The target is a bacterial DUF4258 domain-containing protein, or possibly one domain of it: MKNYQHFHEKIIELAKKHILYTPHAIRQMNSEKRMITTNDVEKVISGGRIIEDYPDDKRGHSCLMHAEINERHIHIVCAPKDNYVAIITAYVPDKEIWSNNFNTRIKK

The starting nanobody, numbered sequentially along the chain: QVQLVESGGGLVQPGRSLRLSCAASGYNVGYYGMAWYRQAPGKQRELVASIYLFDSTDYADSVKGRFTISRDNGKNTVYLQMNSLKPEDTAVYYCNVKAPNYWGQGTQVTVSS

Computed backbone of the complex, before any changes:
């Protein structure tokens, strides 16, 4: 089992400085059916868990985080940068793609 | 080793107040989302209050306006201020680190005449 504590704490420290959102993340967050707020994202950063790790992502070392916030499951993809955290995307996970706990992908 | 130790529970009359404390070791309460849960006899454990980055908070509907979660990072301690207690608040109260999912042993709160 991988221990993500150090990487998670790095993300939290950088989020305290700055959180920057990609245009894609903003579009996903503002969708009529999702309406994910920046406050929701902040809660996922500190209260969620890292469920996938992407060390070779073209956008830099990134990860997928999951939390249940106000009875809603939220996924974010984020990457720590030099002095901020980039939010690459945020969404409500699809039951057809993700397991019942939304921590693992459903294999077909 | 991560440890969470709850204290401050007891027997009180309806309408009174209690303040629960959760002292943490091996874990920094200022970084991670922290929560209080409760479990009444024969019921499932339910979320009471959470505190997140920038001290953002959430509360169960049944406790909104009566309970306040807070933390003191210098003491590495999370609090639950419980005002206007009702018999329905009777439960074992647990402190929790939301991720990784660590739990304390619990403290009993009993609200009875």
């Amino acid at each position: 089992m991988k221990n993500y504590q150090h990487f998670h704490e790095k993300i939290i420290e950088l989020a305290k400085k700055h959180i920057l959102y990609t245009p894609h993340a903003i579009r996903q967050m503002n969708s009529e059916k999702r309406m994910i707020t920046t406050n929701d994202v902040e809660k996922v950063i500190s209260g969620g868990r890292i469920i996938e790790d992407y060390p070779d992502d073209k956008r830099g070392h990134s990860c997928l985080m999951h939390a249940e916030i106000n009875e809603r499951h939220i996924h974010i993809v984020c990457a720590p940068k030099d002095n901020y955290v980039a939010i690459i995307t945020a969404y409500v996970p699809d039951k057809e793609i993700w397991s019942n706990n939304f921590n693992t992908r459903i294999k077909k | 080793q991560v440890q969470l130790v709850e204290s401050g529970g007891g027997l009180v009359q309806p309408g009174r107040s209690l303040r629960l404390s959760c002292a943490a070791s091996g874990y920094n309460v200022g970084y991670y989302g922290m929560a209080w849960y409760r479990q009444a006899p024969g019921k499932q454990r339910e979320l009471v209050a959470s505190i997140y980055l920038f001290d953002s908070t959430d509360y169960a509907d049944s406790v909104k306006g009566r309970f306040t979660i807070s933390r003191d990072n210098g003491k590495n301690t999370v609090y639950l201020q419980m005002n206007s207690l009702k018999p329905e608040d009777t439960a074992v109260y647990y402190c929790n680190v939301k991720a990784p999912n660590y739990w304390g042993q619990g403290t009993q709160v009993t609200v009875s005449s």

All structures and effects on binding described here are computed, not measured.

The first design makes Tyr31Phe in CDR1, where the tyrosine lies against Glu9, Ile12, Glu13 and Lys16 of a target helix and hydrogen-bonds to Glu13. Predicted binding is about unchanged, so the starting design remains the parent. Phenylalanine touches just the two glutamates, and the binder's Tyr32 trades its hydrogen bond to the target's Glu9 for one to the Gln5 backbone. The hydroxyl at 31 seems dispensable.

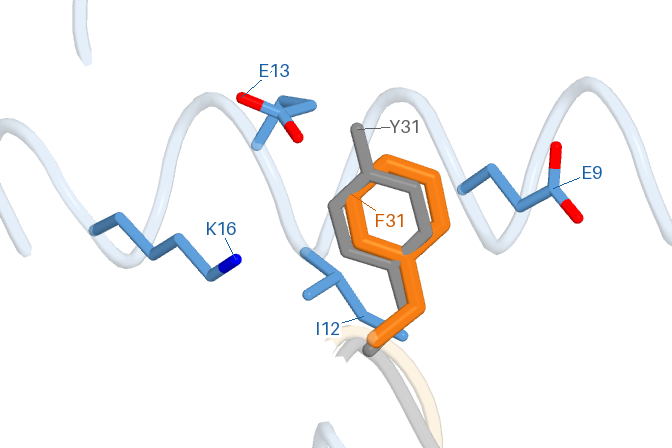
Tyr31Phe beside Glu9, Ile12, Glu13 and Lys16, with the old side chain gray, the new one orange and target residues blue. These views use one predicted model apiece and draw its polar contacts as dashes; some don't hold up in repeat predictions, and the text doesn't count them.

Asp58Ser, in CDR2, replaces an aspartate that forms a salt bridge with the target's Lys43. This design is expected to be a much weaker binder. No reliable complex emerges, probably because a short, neutral serine cannot supply the charge that pairs with the lysine.

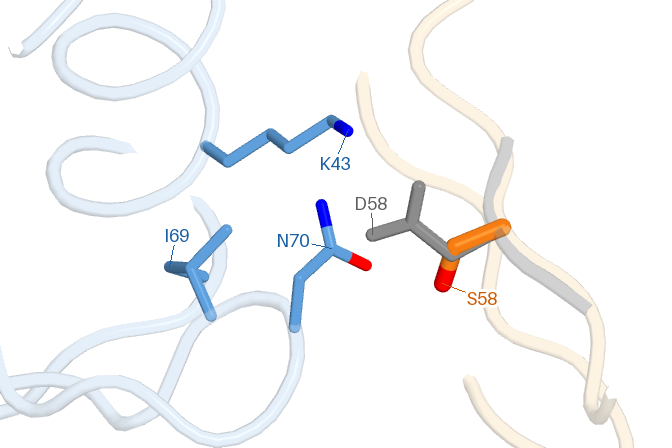
Asp58Ser overlaid on the parent's pose, near target Lys43, Ile69 and Asn70.

Next, Tyr31Asn is combined with Phe54Tyr. Tyr31 lies along the target helix, while Phe54, in CDR2, rests against the target's Lys16 and Glu42. The result is a far poorer predicted binder. Asn31 only grazes the target's Ile12, Lys16 and Ser46, and the binder's Tyr32 loses its bond to Glu9. Tyr54 keeps the old ring's contacts and adds a hydrogen bond to the target's Ala15 backbone, so an extra bond is no guarantee of improvement. The loss cannot be assigned to either mutation.

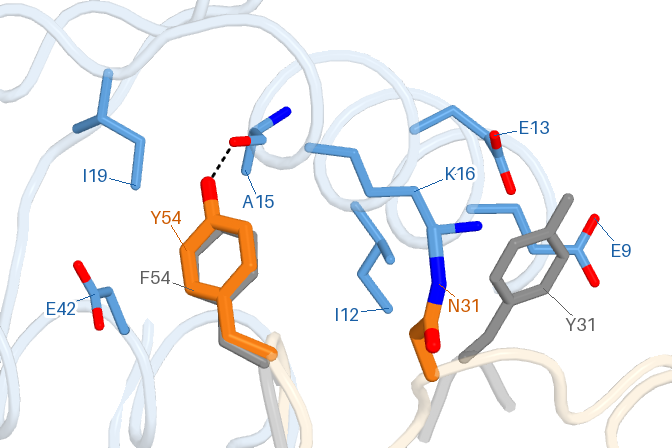
Tyr31Asn and Phe54Tyr, with target residues including Ile12, Ala15, Lys16 and Glu42.

Tyr32Lys comes together with Ala99Ser. In CDR1, Tyr32 contacts the target's His8, Glu9 and Ile12 and hydrogen-bonds to Glu9; in CDR3, Ala99 touches the target's Arg49. The pair is expected to give a much weaker binder, and its placement on the target is uncertain. Losing the broad aromatic contact is a plausible cause, but this design cannot separate the two changes.

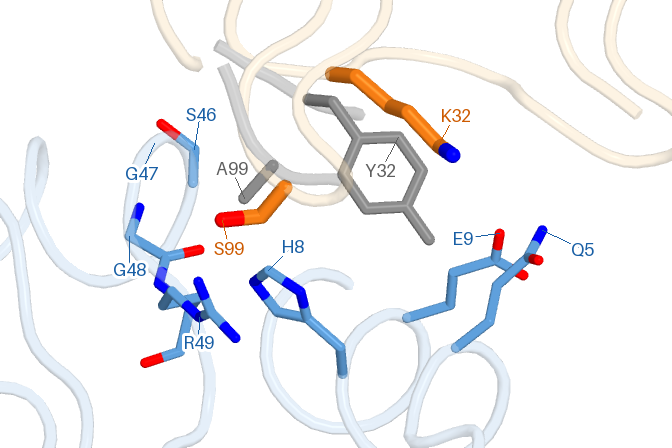
Tyr32Lys and Ala99Ser overlaid on the parent's pose, near target residues including His8, Glu9 and Arg49.

Tyr31Trp puts a larger ring where tyrosine spans the target helix from Glu9 to Lys16. It is a poorer predicted binder than the parent. Tryptophan touches only Glu9 and Glu13 and makes no hydrogen bond. Phenylalanine had the same contacts at no cost, so the extra bulk may be the problem.

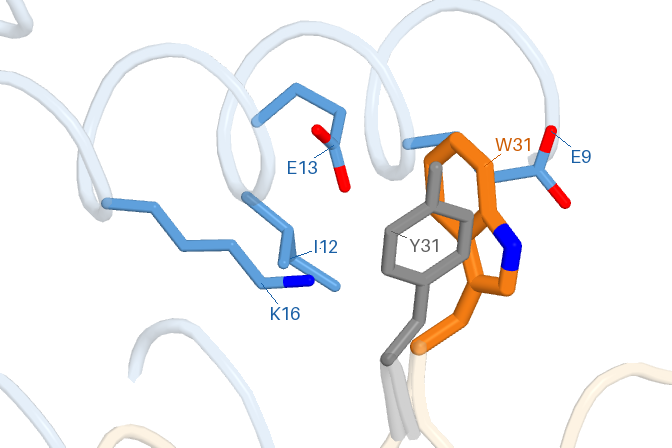
Tyr31Trp beside target Glu9, Ile12, Glu13 and Lys16.

Gly30His adds a side chain in CDR1, where glycine just brushes the target's Lys16. The design is expected to bind about as well as the parent and is not kept. Histidine makes the same faint contact, suggesting that it finds room but little to hold.

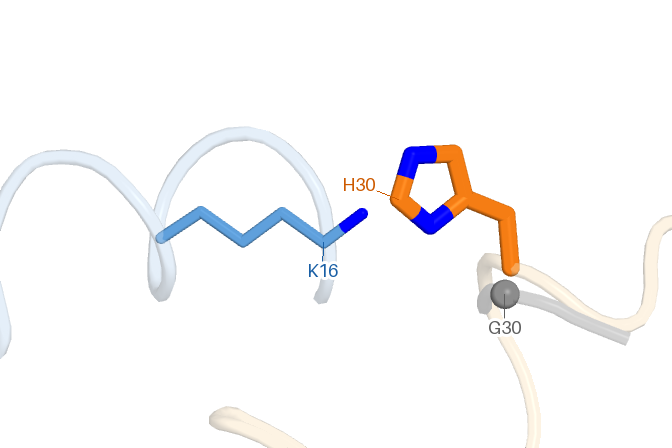
Gly30His near target Lys16.

With Asp58Pro, the partner of the target's Lys43 becomes proline. This is a much poorer predicted binder, with no dependable docking arrangement. Proline has no charge to offer and may also distort the local backbone.

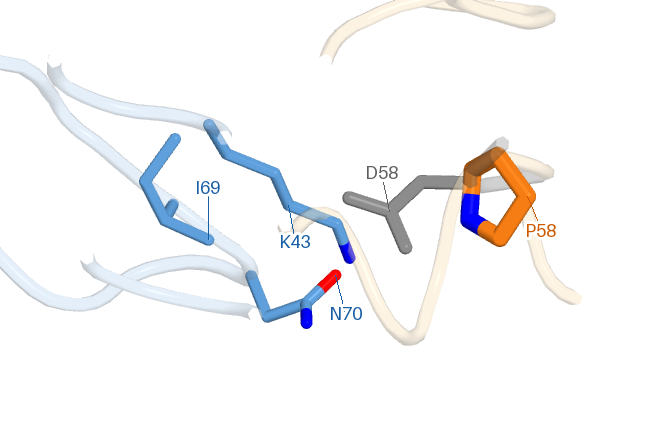
Asp58Pro overlaid on the parent's pose, near target Lys43, Ile69 and Asn70.

Asp58Tyr swaps the same salt-bridging aspartate for an aromatic residue. Again the design is expected to be a far weaker binder, and its complex is unresolved. Tyrosine can lie along a lysine or hydrogen-bond to it, but apparently neither substitutes for a carboxylate here.

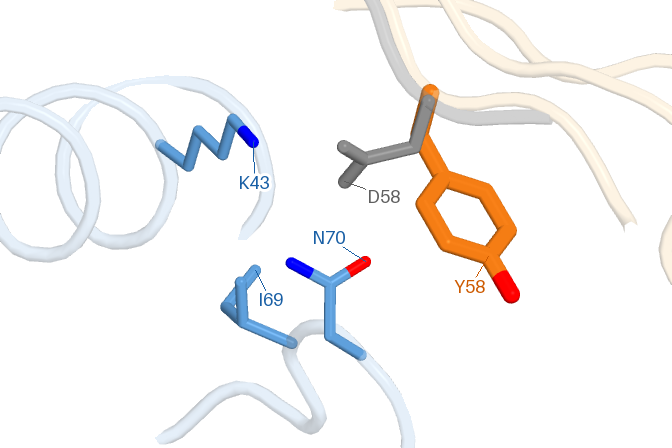
Asp58Tyr overlaid on the parent's pose, near target Lys43, Ile69 and Asn70.

Phe54Asn exchanges the ring resting on the target's Lys16 and Glu42 for a small amide. The outcome is a much poorer predicted binder that lacks a convincing pose. Although both target residues are charged, their side chains have hydrocarbon stems, which a flat, nonpolar ring probably covers better.

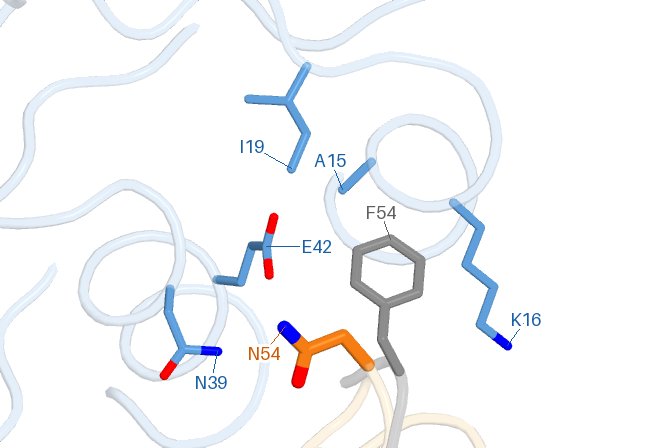
Phe54Asn overlaid on the parent's pose, near target residues including Lys16, Ile19 and Glu42.

Ser56Gln lengthens a CDR2 residue that hydrogen-bonds to the target's Asn39. A much weaker binder is expected, and the nanobody cannot be placed with confidence. Glutamine can form hydrogen bonds too, so its length may be what fits badly, though one substitution is thin evidence.

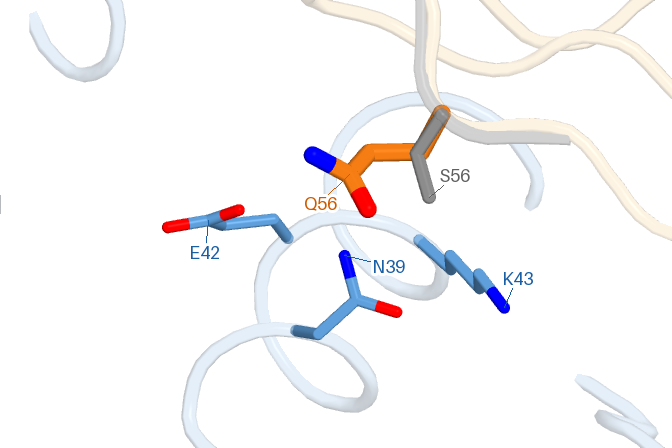
Ser56Gln overlaid on the parent's pose, near target Asn39, Glu42 and Lys43.

Phe54Leu puts an aliphatic side chain in place of the ring against the target's Lys16 and Glu42. It too is a far poorer predicted binder, without a trustworthy bound structure. Hydrophobicity alone seems insufficient, and the size and flat shape of phenylalanine likely matter.

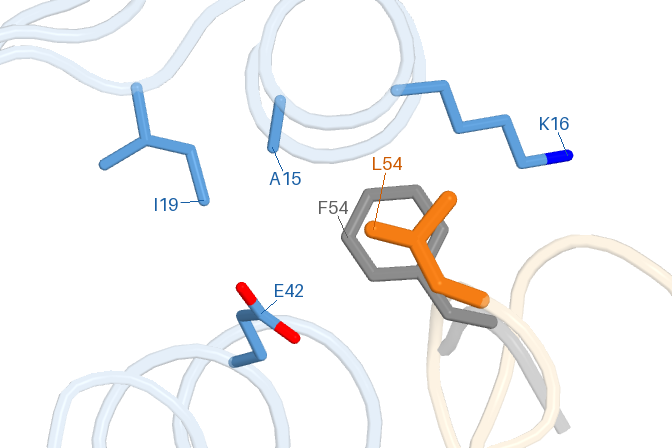
Phe54Leu near target Ala15, Lys16, Ile19 and Glu42.

Tyr31Ser removes the ring that lies over the target helix and bonds to Glu13. Predicted binding stays roughly level, and the parent is retained. Serine's only contact is its own hydrogen bond to Glu13. For all the surface it touches, the tyrosine ring appears to contribute little overall.

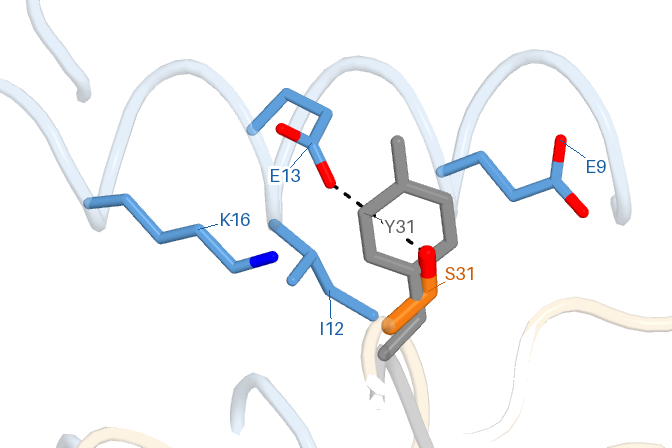
Tyr31Ser beside target Glu9, Ile12, Glu13 and Lys16.

Tyr31Val places a short, branched side chain at that same site over the target's Glu9, Ile12, Glu13 and Lys16. This design is expected to be a stronger binder and becomes the parent. Valine itself contacts only Ile12, but other binder residues gain: the Gly30 backbone hydrogen-bonds to the target's Lys16, Tyr32 adds a bond to the Gln5 backbone, and Asp58 nestles against Lys43. A compact residue on the nonpolar Ile12 may let the loop settle more favorably.

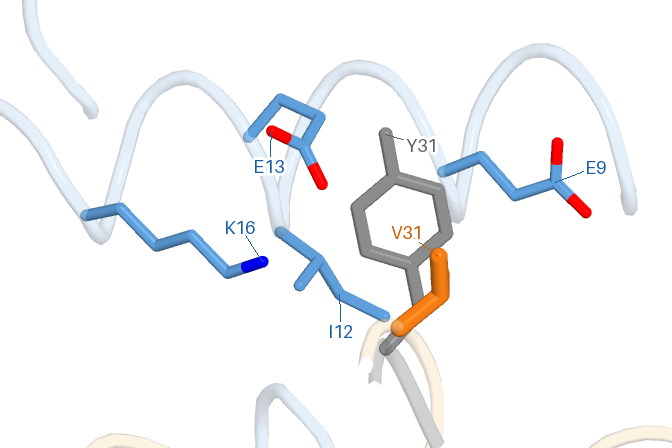
Tyr31Val beside target Glu9, Ile12, Glu13 and Lys16.

From the new parent, Val31Tyr is paired with Asp58Asn, changing both the contact with the target's Ile12 and the salt bridge to its Lys43. The design is a much poorer predicted binder and has no credible pose. It amounts to the starting design with only Asp58Asn, so the lost pose points to that mutation. Asparagine is nearly the same shape as aspartate, which argues that charge is what matters.

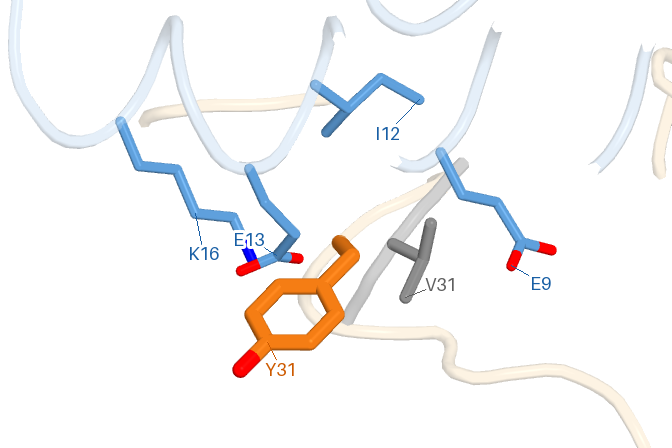
Val31Tyr overlaid on the parent's pose, near target Glu9, Ile12, Glu13 and Lys16.

Val31Thr and Gly33Ala change CDR1 together. Val31 touches the target's Ile12, and Gly33 makes a backbone-to-backbone hydrogen bond with its Ser46. This is a better predicted binder, and both mutations pass into the new parent. Threonine keeps valine's branched shape but only skims the target's Glu9, Ile12, Glu13, Lys16 and Ser46. Alanine preserves the backbone bond and also presses against Ser46. Its methyl group may fill a small gap, but neither mutation is tested alone, so the credit stays with the pair.

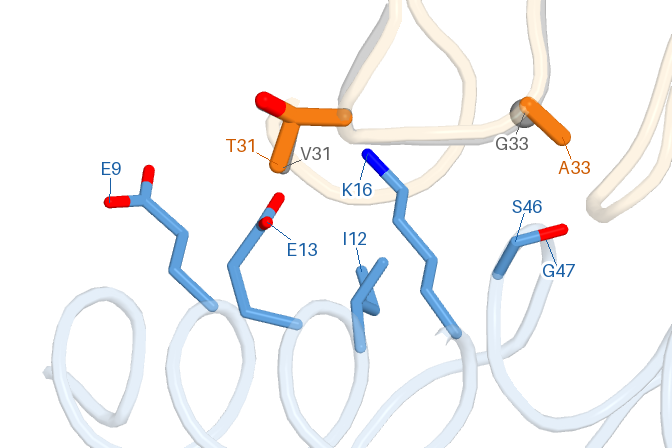
Val31Thr and Gly33Ala, with target residues including Ile12, Glu13 and Ser46.

Tyr32Asp alters a residue that now contacts the target's Gln5, His8, Glu9 and Ile12, with hydrogen bonds to Glu9 and the Gln5 backbone. It is expected to be a far weaker binder. Aspartate retains only the Ile12 contact. It is probably too short to reach along the helix, and its charge may be unwelcome near Glu9.

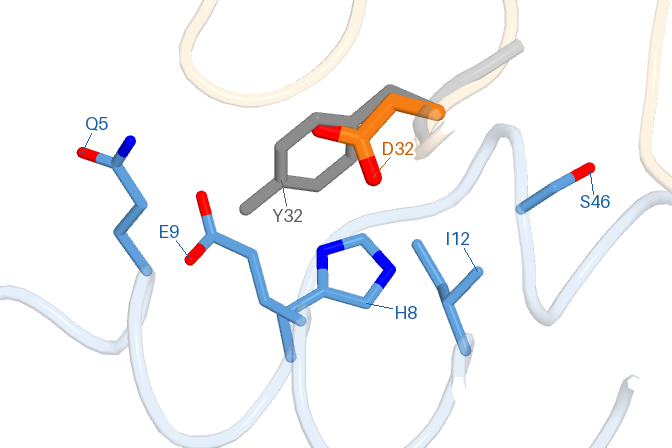
Tyr32Asp near target Gln5, His8, Glu9, Ile12 and Ser46.

Tyr32Lys, this time alone, replaces the same ring and its bonds to the target's Gln5 and Glu9. A much poorer predicted binder results, with no well-defined complex. Lysine could in principle pair with Glu9, yet both charges fare badly at this position, suggesting that the tyrosine's ring and hydroxyl count for more than charge matching.

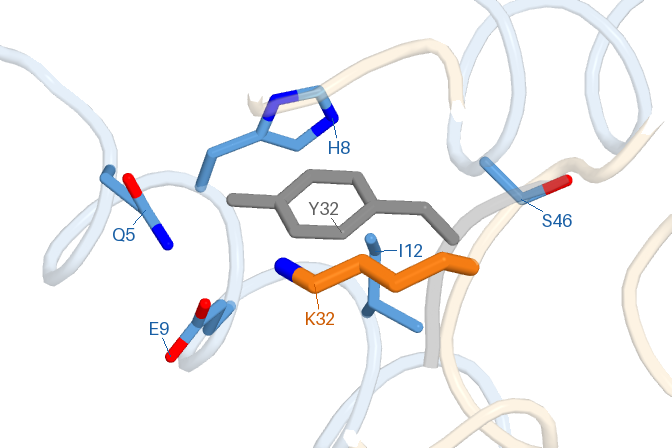
Tyr32Lys overlaid on the parent's pose, near target Gln5, His8, Glu9, Ile12 and Ser46.

The best design overall carries Tyr31Thr and Gly33Ala. It has a confidently modelled interface and is expected to be a much stronger binder than the starting nanobody.

Its sequence is: QVQLVESGGGLVQPGRSLRLSCAASGYNVGTYAMAWYRQAPGKQRELVASIYLFDSTDYADSVKGRFTISRDNGKNTVYLQMNSLKPEDTAVYYCNVKAPNYWGQGTQVTVSS

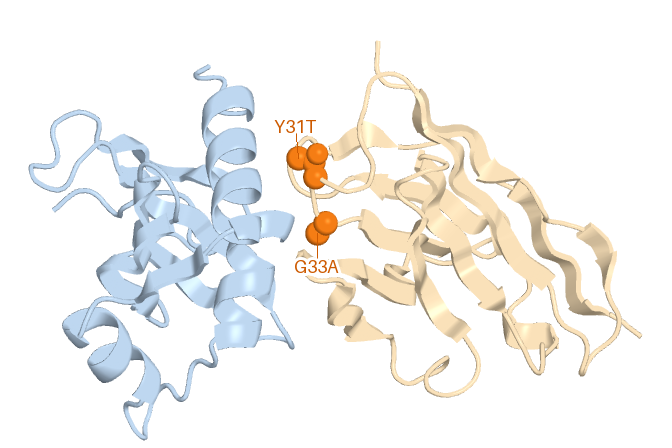
The final complex, with the target pale blue, the binder pale orange and the side chains that differ from the start shown as orange spheres.

For this target, the predictions favor keeping three binder anchors: Tyr32 along the helix from Gln5 to Ile12, Phe54 against Lys16 and Glu42, and a negatively charged Asp58 opposite Lys43. Backbone hydrogen bonds support them, from the binder's Gly30 to the target's Lys16 and from Ala33 and Leu53 to Ser46. The binder's Tyr52 also contacts the target's Lys43, Gly47 and Ile69, and Lys98 touches Gly47, but positions 52, 53 and 98 are never varied, so their preferences are unknown.

The modelled gains come from CDR1, with a small, branched residue at 31: valine, or threonine together with alanine at 33. The predictions argue against tryptophan at 31, aspartate or lysine at 32, smaller nonaromatic residues at 54 and any neutral replacement at 58. They also disfavor glutamine at 56, although the serine's bond to the target's Asn39 is not among the final contacts.